Biochemist: Which surface does the binder cover on this target, a Rotaria peptidase C1A papain C-terminal domain-containing protein?

The target sequence is: MPVHIGEKLYKRAPTNDEVALKTLLRKHGPMFIAFNVGNQKSASSLQIDISKIFNSYSSGIFDVPGCNERPLQNHAMLLVGYGHDKITGLDYWKVKNSWSTRWGENGFIRIRRGVNMGGIATNAYYIGSLSLS

The starting minibinder is: MDDEEFEEFRKKVSYIDISEIKKMEDDIVKGLREDGSSDKQIESFKKGFKAAVKYLIEYFKNN

Backbone model:
């Protein structure tokens, strides 16, 4: 089995490309992502306190305008899946957060897919050493 | 076929090299500093990153 000795065994997904992110997730499995969970300022004039909204997330699909603009990704999570919610009509990413099972949906968050919410596709990484077909 | 995708991933995760995960953290942190992240933001990122790695390892150890 080929292993890239002395080379990087992880690779960055194409920046801001959620179609590629979906393909890579299917091919290589869960991916490390960086996400904008706020720091009192959004990247835009919206002045939204993303940190308060994210900290209090309990259920549903996270869809916060302004979270996807020039995001400074300051929190790492694990992208584990994706889906489509027939009730809301929204596509989503399924992401594991590290803040206990009492946060969100048993420790997970569904994040709207298709708008680079929170910069989810900006600094995503997968394990390239799993280049086995 | 999400269930099938997870089964295929579980087999692949057994090849993750922990030393490469640390290098990945270092590279991302370097980029965050270049993009203007503060030391406090970077420490928060590192905590989340380590938790994600721990979750990934435990998830696939348990099949």
């Amino acid at each position: 089995m080929p292993v890239h000795i002395g080379e990087k065994l992880y690779k960055r997904a194409p920046t801001n490309d959620e179609v590629a992110l979906k393909t890579l997730l299917r091919k290589h499995g869960p991916m490390f992502i960086a996400f904008n969970v706020g720091n009192q300022k959004s990247a835009s004039s919206l002045q939204i306190d993303i940190s308060k909204i994210f900290n209090s997330y309990s259920s549903g699909i996270f869809d916060v305008p302004g979270c996807n603009e020039r995001p400074l990704q300051n929190h790492a999570m694990l992208l584990v899946g994706y889906g489509h919610d027939k009730i809301t009509g929204l596509d989503y990413w399924k992401v594991k957060n590290s803040w206990s099972t009492r946060w969100g949906e048993n420790g997970f968050i569904r994040i709207r897919r298709g708008v680079n919410m929170g910069g989810i596709a900006t600094n995503a990484y997968y394990i390239g050493s799993l280049s086995l077909s | 076929m999400d269930d099938e995708e997870f089964e295929e991933f579980r087999k692949k995760v057994s090849y993750i090299d922990i030393s490469e995960i640390k290098k990945m953290e270092d590279d991302i942190v370097k980029g965050l500093r270049e993009d203007g992240s503060s030391d406090k933001q970077i420490e928060s990122f590192k905590k989340g990153f380590k938790a994600a790695v721990k979750y990934l390892i435990e998830y696939f150890k348990n099949n």

Structural biologist: The surface of interest consists of strands rich in aromatic and aliphatic side chains, bordered by loops carrying several polar ones. All structures and all shifts in binding here are computed, with no measurement to confirm them. The starting design has no reliable placement on the target. Each round is compared with the parent, the best design so far.

Biochemist: What does F45S do to the binder?

Structural biologist: It ranks lower. Helix 3 loses an aromatic ring, but neither version docks convincingly, so contacts cannot explain the drop.

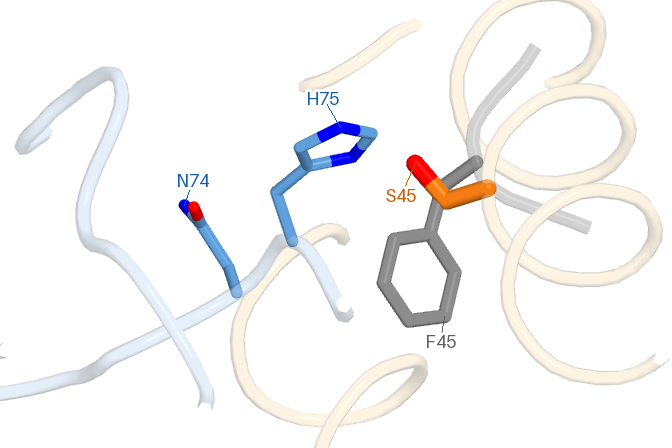
F45S near target N74 and H75, with the old binder laid onto the new pose; close-ups show old side chains gray, new ones orange and target residues blue. Each close-up shows one of several predicted models, with close polar atoms joined by dashes; the text follows the consensus of the predictions, so the two can differ.

Biochemist: And F9L with Y15W, in helix 1?

Structural biologist: Predicted affinity is about unchanged. L9 finds no lasting partner, while W15 rests against target L130 without evident benefit.

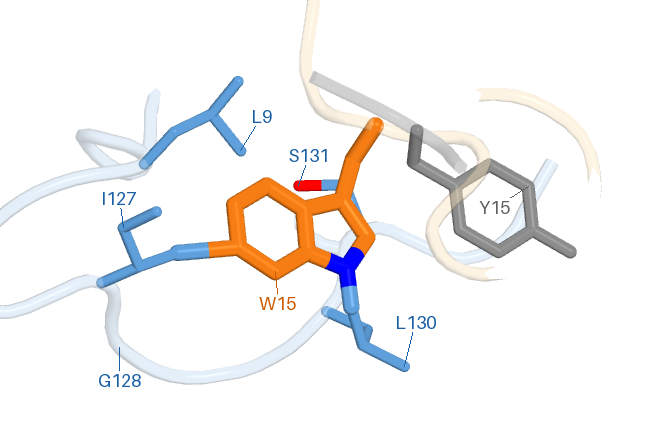
Y15W near target L9, I127 and L130, with the old binder overlaid on the new pose.

Biochemist: What about F6L with I21V?

Structural biologist: The ranking hardly moves. These shrink hydrophobic side chains in helices 1 and 2, and the binder's placement remains uncertain.

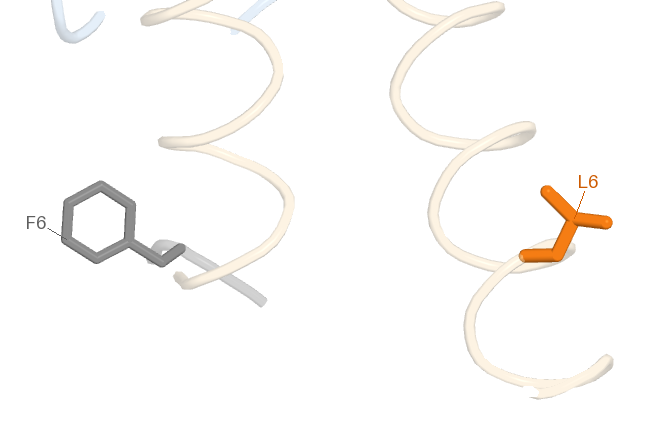
F6L, with the old binder overlaid on the new pose and no target residue nearby.

Biochemist: How do E20L and Q41T fare?

Structural biologist: They rank level with the starting design, which remains the parent. L20 in helix 2 meets target I5 and G6, and T41 in helix 3 meets target N74.

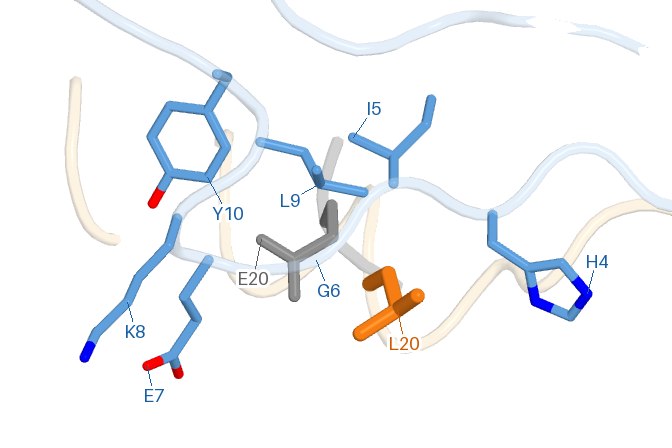
E20L beside the target stretch from H4 to Y10.

Biochemist: What happens with A51S and L56Y?

Structural biologist: Predicted affinity increases greatly, and this becomes the parent. Helix 3 now has a defined position, with Y56 against target P30, F32, L78 and I127, and S51 just grazing target S98. A broad aromatic ring plausibly suits that hydrophobic patch, though the round does not separate the two substitutions.

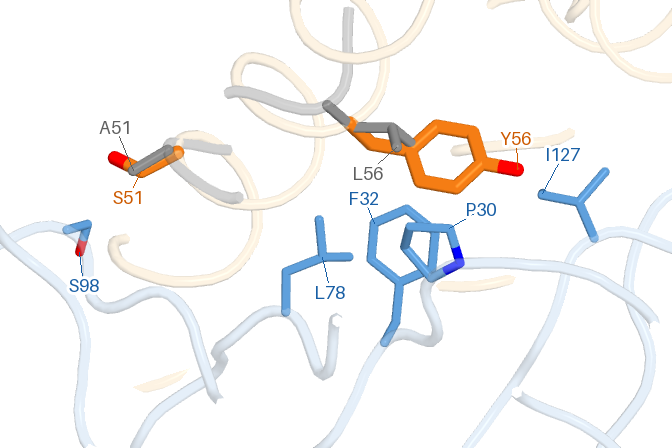
L56Y and A51S with target P30, F32, L78, S98 and I127.

Biochemist: And E20F together with the reversal Y56L?

Structural biologist: That design is predicted to bind more weakly. L56 reaches the same target residues as tyrosine, while position 20 trades target L9 for Y10 and I127. Binder S44 and F45 lose their hydrogen bonds to the target's N74 backbone. Either substitution could be responsible.

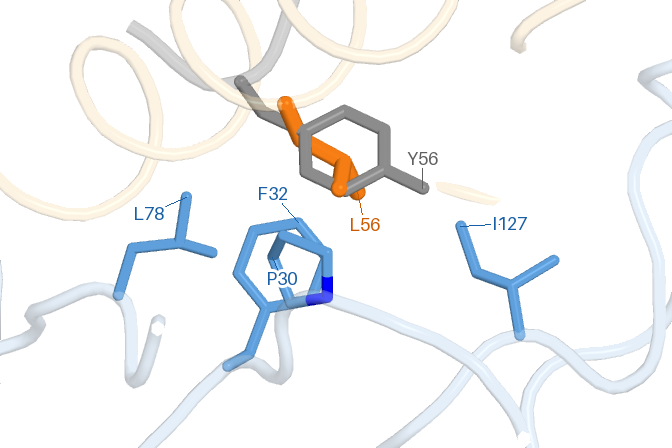
Y56L against target P30, F32, L78 and I127.

Biochemist: What does F49I do in helix 3?

Structural biologist: It is expected to reduce affinity. Phenylalanine touches target F32 and A76, whereas isoleucine keeps only A76, and the hydrogen bonds to target N74 disappear. The ring's reach may help seat this helix.

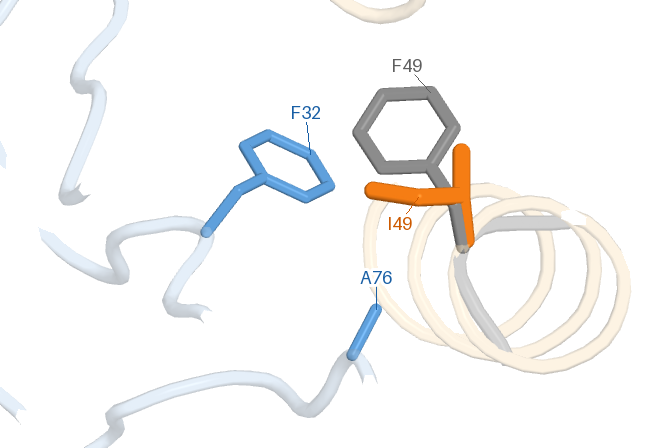
F49I beside target F32 and A76.

Biochemist: How about Y15Q with Y55V?

Structural biologist: Predicted binding stays much the same. Position 15 lets go of target M1. In helix 3, V55 retains tyrosine's contacts with target L78 and K96 and adds S98, suggesting that a ring is dispensable there. Neither substitution is kept.

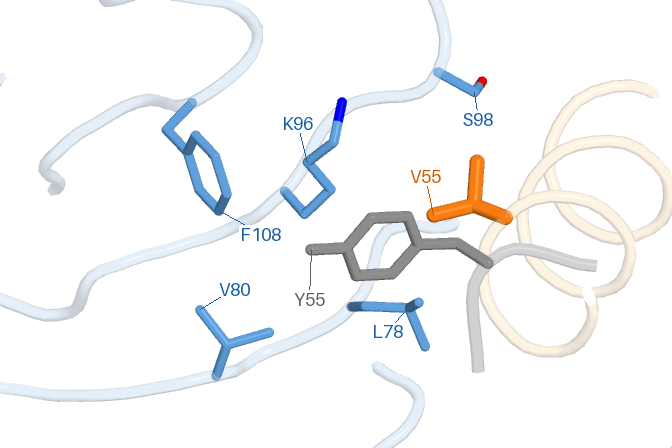
Y55V among target L78, K96, S98 and F108.

Biochemist: And F45Y with V53I?

Structural biologist: The pair roughly ties with the parent and is set aside. Y45 still lies against target A34, H75 and A76, and keeps the backbone-to-backbone hydrogen bond with N74. I53, also in helix 3, touches target F32 as valine does. These conservative changes seem tolerated, although binder F49 loses its contacts.

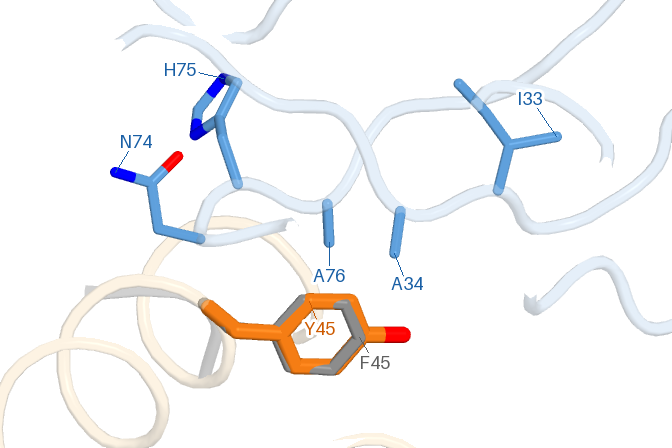
F45Y with target A34, N74, H75 and A76.

Biochemist: What comes of I28N, in helix 2?

Structural biologist: Predicted affinity decreases sharply. Isoleucine leans on target Y125, but with asparagine the binder has no dependable placement. A small polar amide is probably a poor replacement for hydrocarbon against that ring.

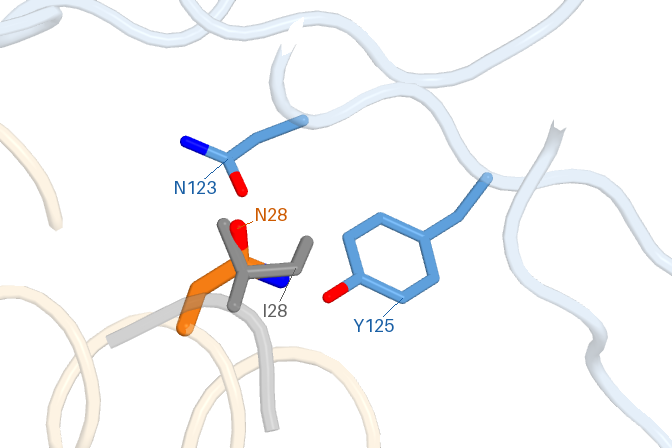
I28N near target N123 and Y125.

Biochemist: And E20R?

Structural biologist: It is inferior by the score. Arginine touches target L9 as glutamate does, but the binder shifts, losing contacts with target Q73, N74 and Y125. The reversed charge or extra length may fit poorly near target K8.

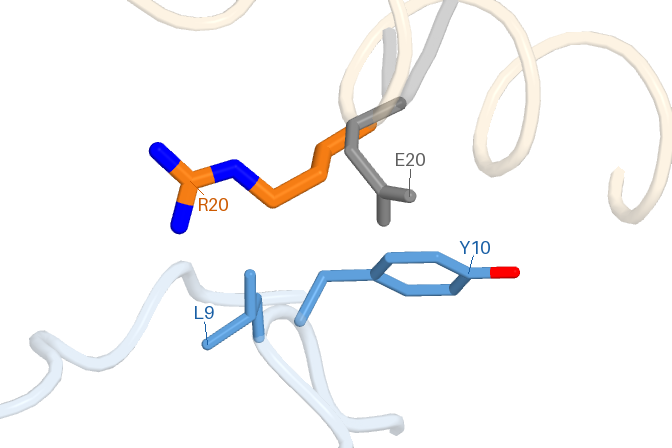
E20R beside target L9 and Y10.

Biochemist: What does G31N do?

Structural biologist: It is expected to enhance affinity, and it is carried forward. Glycine in helix 2 only brushes target N123, whereas asparagine hydrogen-bonds to both N123 and Y125. Binder I28 also gains contact with target N123. An amide can donate and accept hydrogen bonds, which likely suits this polar edge.

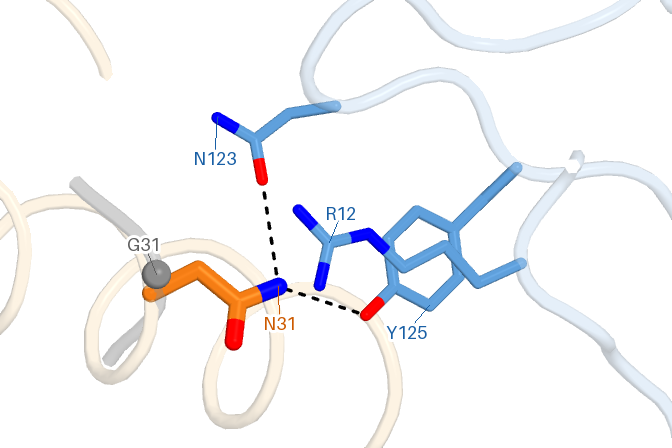
G31N with target R12, N123 and Y125.

Biochemist: How do D27E and S37G compare with that parent?

Structural biologist: They rank about equally, so the parent stays. E27 in helix 2 keeps aspartate's contacts with target Y10 and Y125, adding a salt bridge to K8 and a hydrogen bond to Y125. Binder loop position 37 loses its faint touch on target L72 and Q73. Extra polar contacts need not bring a net gain.

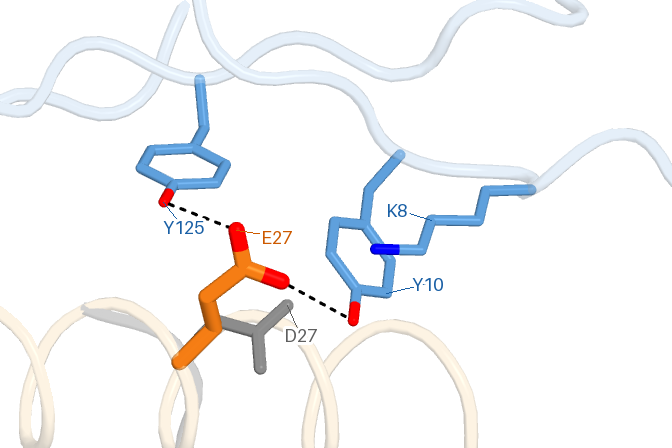
D27E with target K8, Y10 and Y125.

Biochemist: What about S19E with M24I, both in helix 2?

Structural biologist: This design is predicted to bind more tightly and becomes the parent. Position 19 has no stable contact either way, and I24 meets target Y10, F32 and Y125 just as methionine does. Binder E20 gains a hydrogen bond to the target's Y10 backbone, and binder D27 switches its hydrogen bond from Y10 to Y125. The less flexible isoleucine may fit the aromatic cluster better, but its share is not isolated.

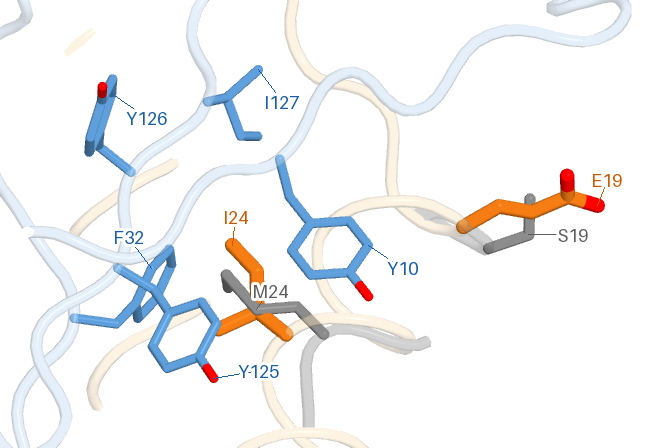
M24I and S19E, with target Y10, F32 and Y125.

Biochemist: And E20D with L32D?

Structural biologist: The pair ranks far lower. The shorter D20 still touches target L9 but loses the hydrogen bonds to the L9 and Y10 backbone. Further along helix 2, position 32 exchanges packing against target Q73 for a hydrogen bond to N123. Lost reach and the cost of partly burying a charge are both possible causes.

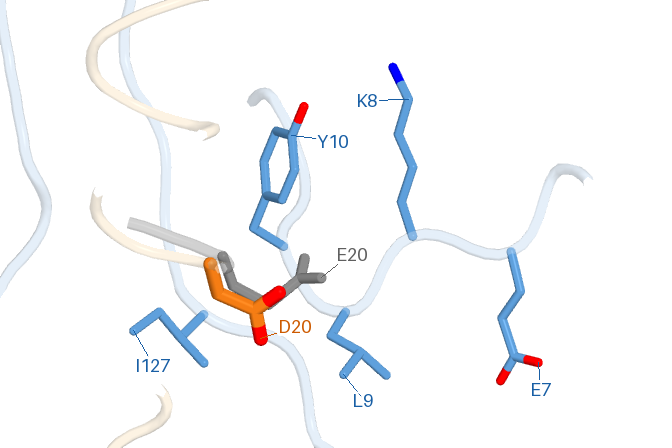
E20D near target K8, L9 and Y10.

Biochemist: What does I28M do?

Structural biologist: Predicted affinity holds about steady, and isoleucine stays. Methionine extends beyond target N123 and Y125 to F32, I33 and A34, but binder F45 loses its backbone bond to target N74. Gains and losses may cancel.

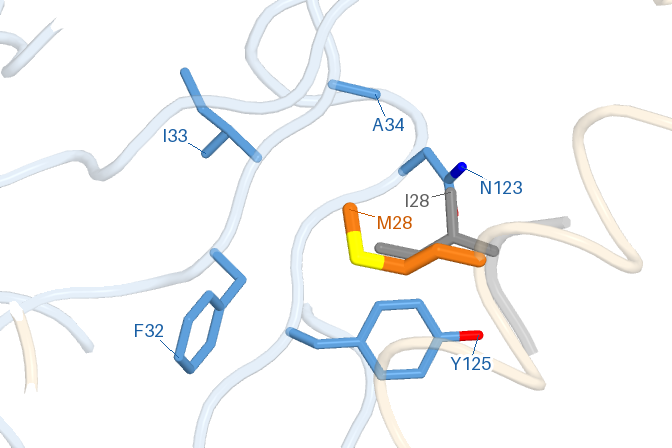
I28M among target F32, I33, A34, N123 and Y125.

Biochemist: How does D27F fare?

Structural biologist: It is predicted to bind much more weakly. Phenylalanine still touches target Y125, but gives up aspartate's hydrogen bond to it and the contact with Y10. Binder N31 also loses its hydrogen bonds, suggesting that D27 supports a shared polar network.

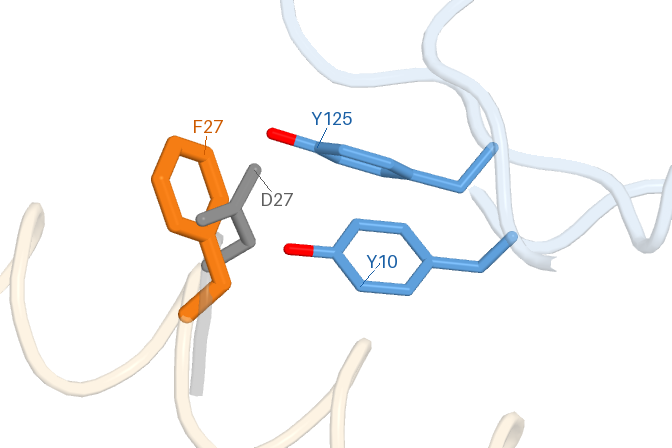
D27F beside target Y10 and Y125.

Biochemist: And N31S with A52Y?

Structural biologist: Together they are expected to reduce affinity greatly. S31 loses asparagine's hydrogen bonds to target N123 and Y125. In helix 3, alanine sits against target F32 and M77, while Y52 spreads to L78 and K96 and hydrogen-bonds to A76 and S98. The binder shifts, and its I28 loses contacts. Tyrosine's bulk may displace it, but the loss of N31 could matter as much.

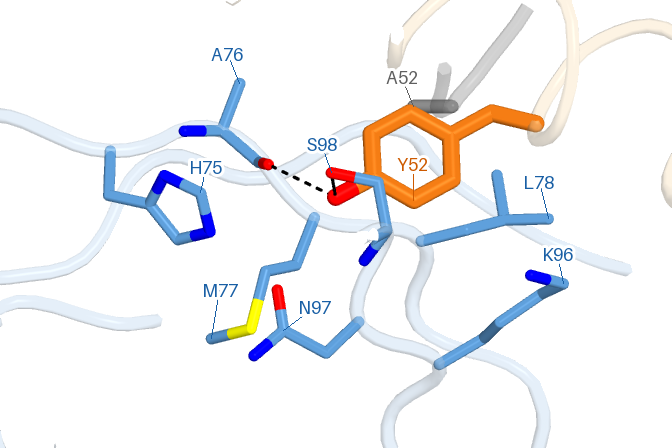
A52Y among target A76, M77, L78, K96 and S98.

Biochemist: What about I28L?

Structural biologist: It ranks alongside the parent and is not adopted. Leucine covers target N123 and Y125 as isoleucine does, though nearby hydrogen bonds rearrange. Given the methionine and asparagine results, hydrophobic character seems to matter more here than exact shape.

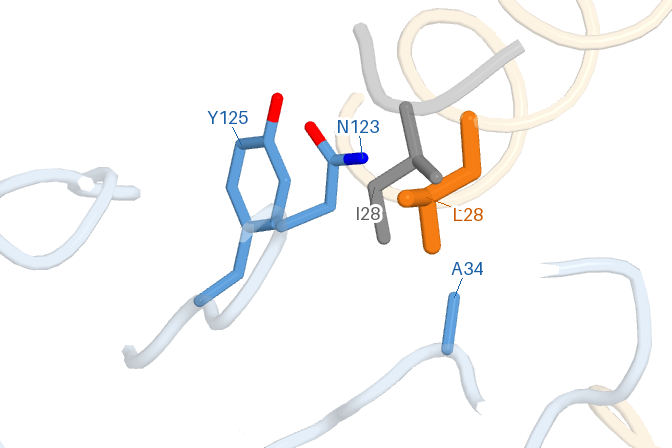
I28L with target A34, N123 and Y125.

Biochemist: Which design is best overall?

Structural biologist: The one carrying S19E, M24I, G31N, A51S and L56Y. It ranks far above the start, and its interface is confidently predicted.

Its sequence is: MDDEEFEEFRKKVSYIDIEEIKKIEDDIVKNLREDGSSDKQIESFKKGFKSAVKYYIEYFKNN

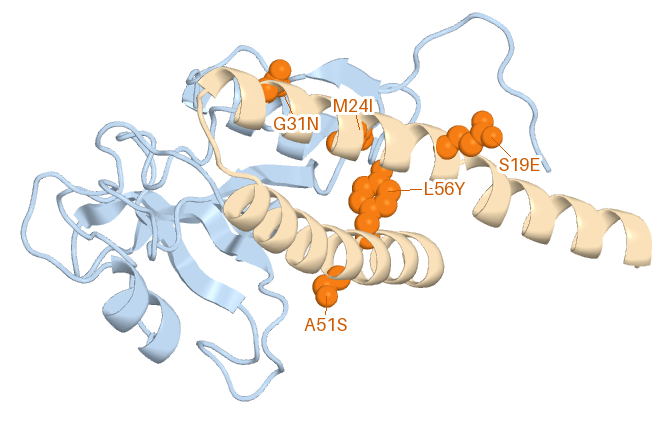
The final complex, with the target pale blue, the binder pale orange and side chains that differ from the start as orange spheres.

Biochemist: So what does this target want from a binder?

Structural biologist: The predictions favor two helices presenting a hydrophobic face with polar edges. On binder helix 3, they favor aromatics: phenylalanine or tyrosine at 45 over target A34, H75 and A76, F49 against target F32 and A76, and Y56 on the patch around target P30 and L78, accompanied by binder S51. Small A52 sits close to the target, while position 55 appears more permissive.

On binder helix 2, they favor I24, which arrives with E19, among the target's aromatic rings, and isoleucine, leucine or methionine at 28 against target Y125. Around these, binder E20 reaches the backbone of target L9 and Y10, an acidic residue at 27 hydrogen-bonds to the target's tyrosines, and binder N31 bridges target N123 and Y125.

They disfavor serine at binder position 45, isoleucine at 49, asparagine at 28, phenylalanine at 27 and arginine at 20. Paired substitutions also caution against aspartate at 20 or 32, bulk at 52 and serine at 31. New contacts alone are a poor guide, especially when they come at the expense of existing packing and hydrogen bonds.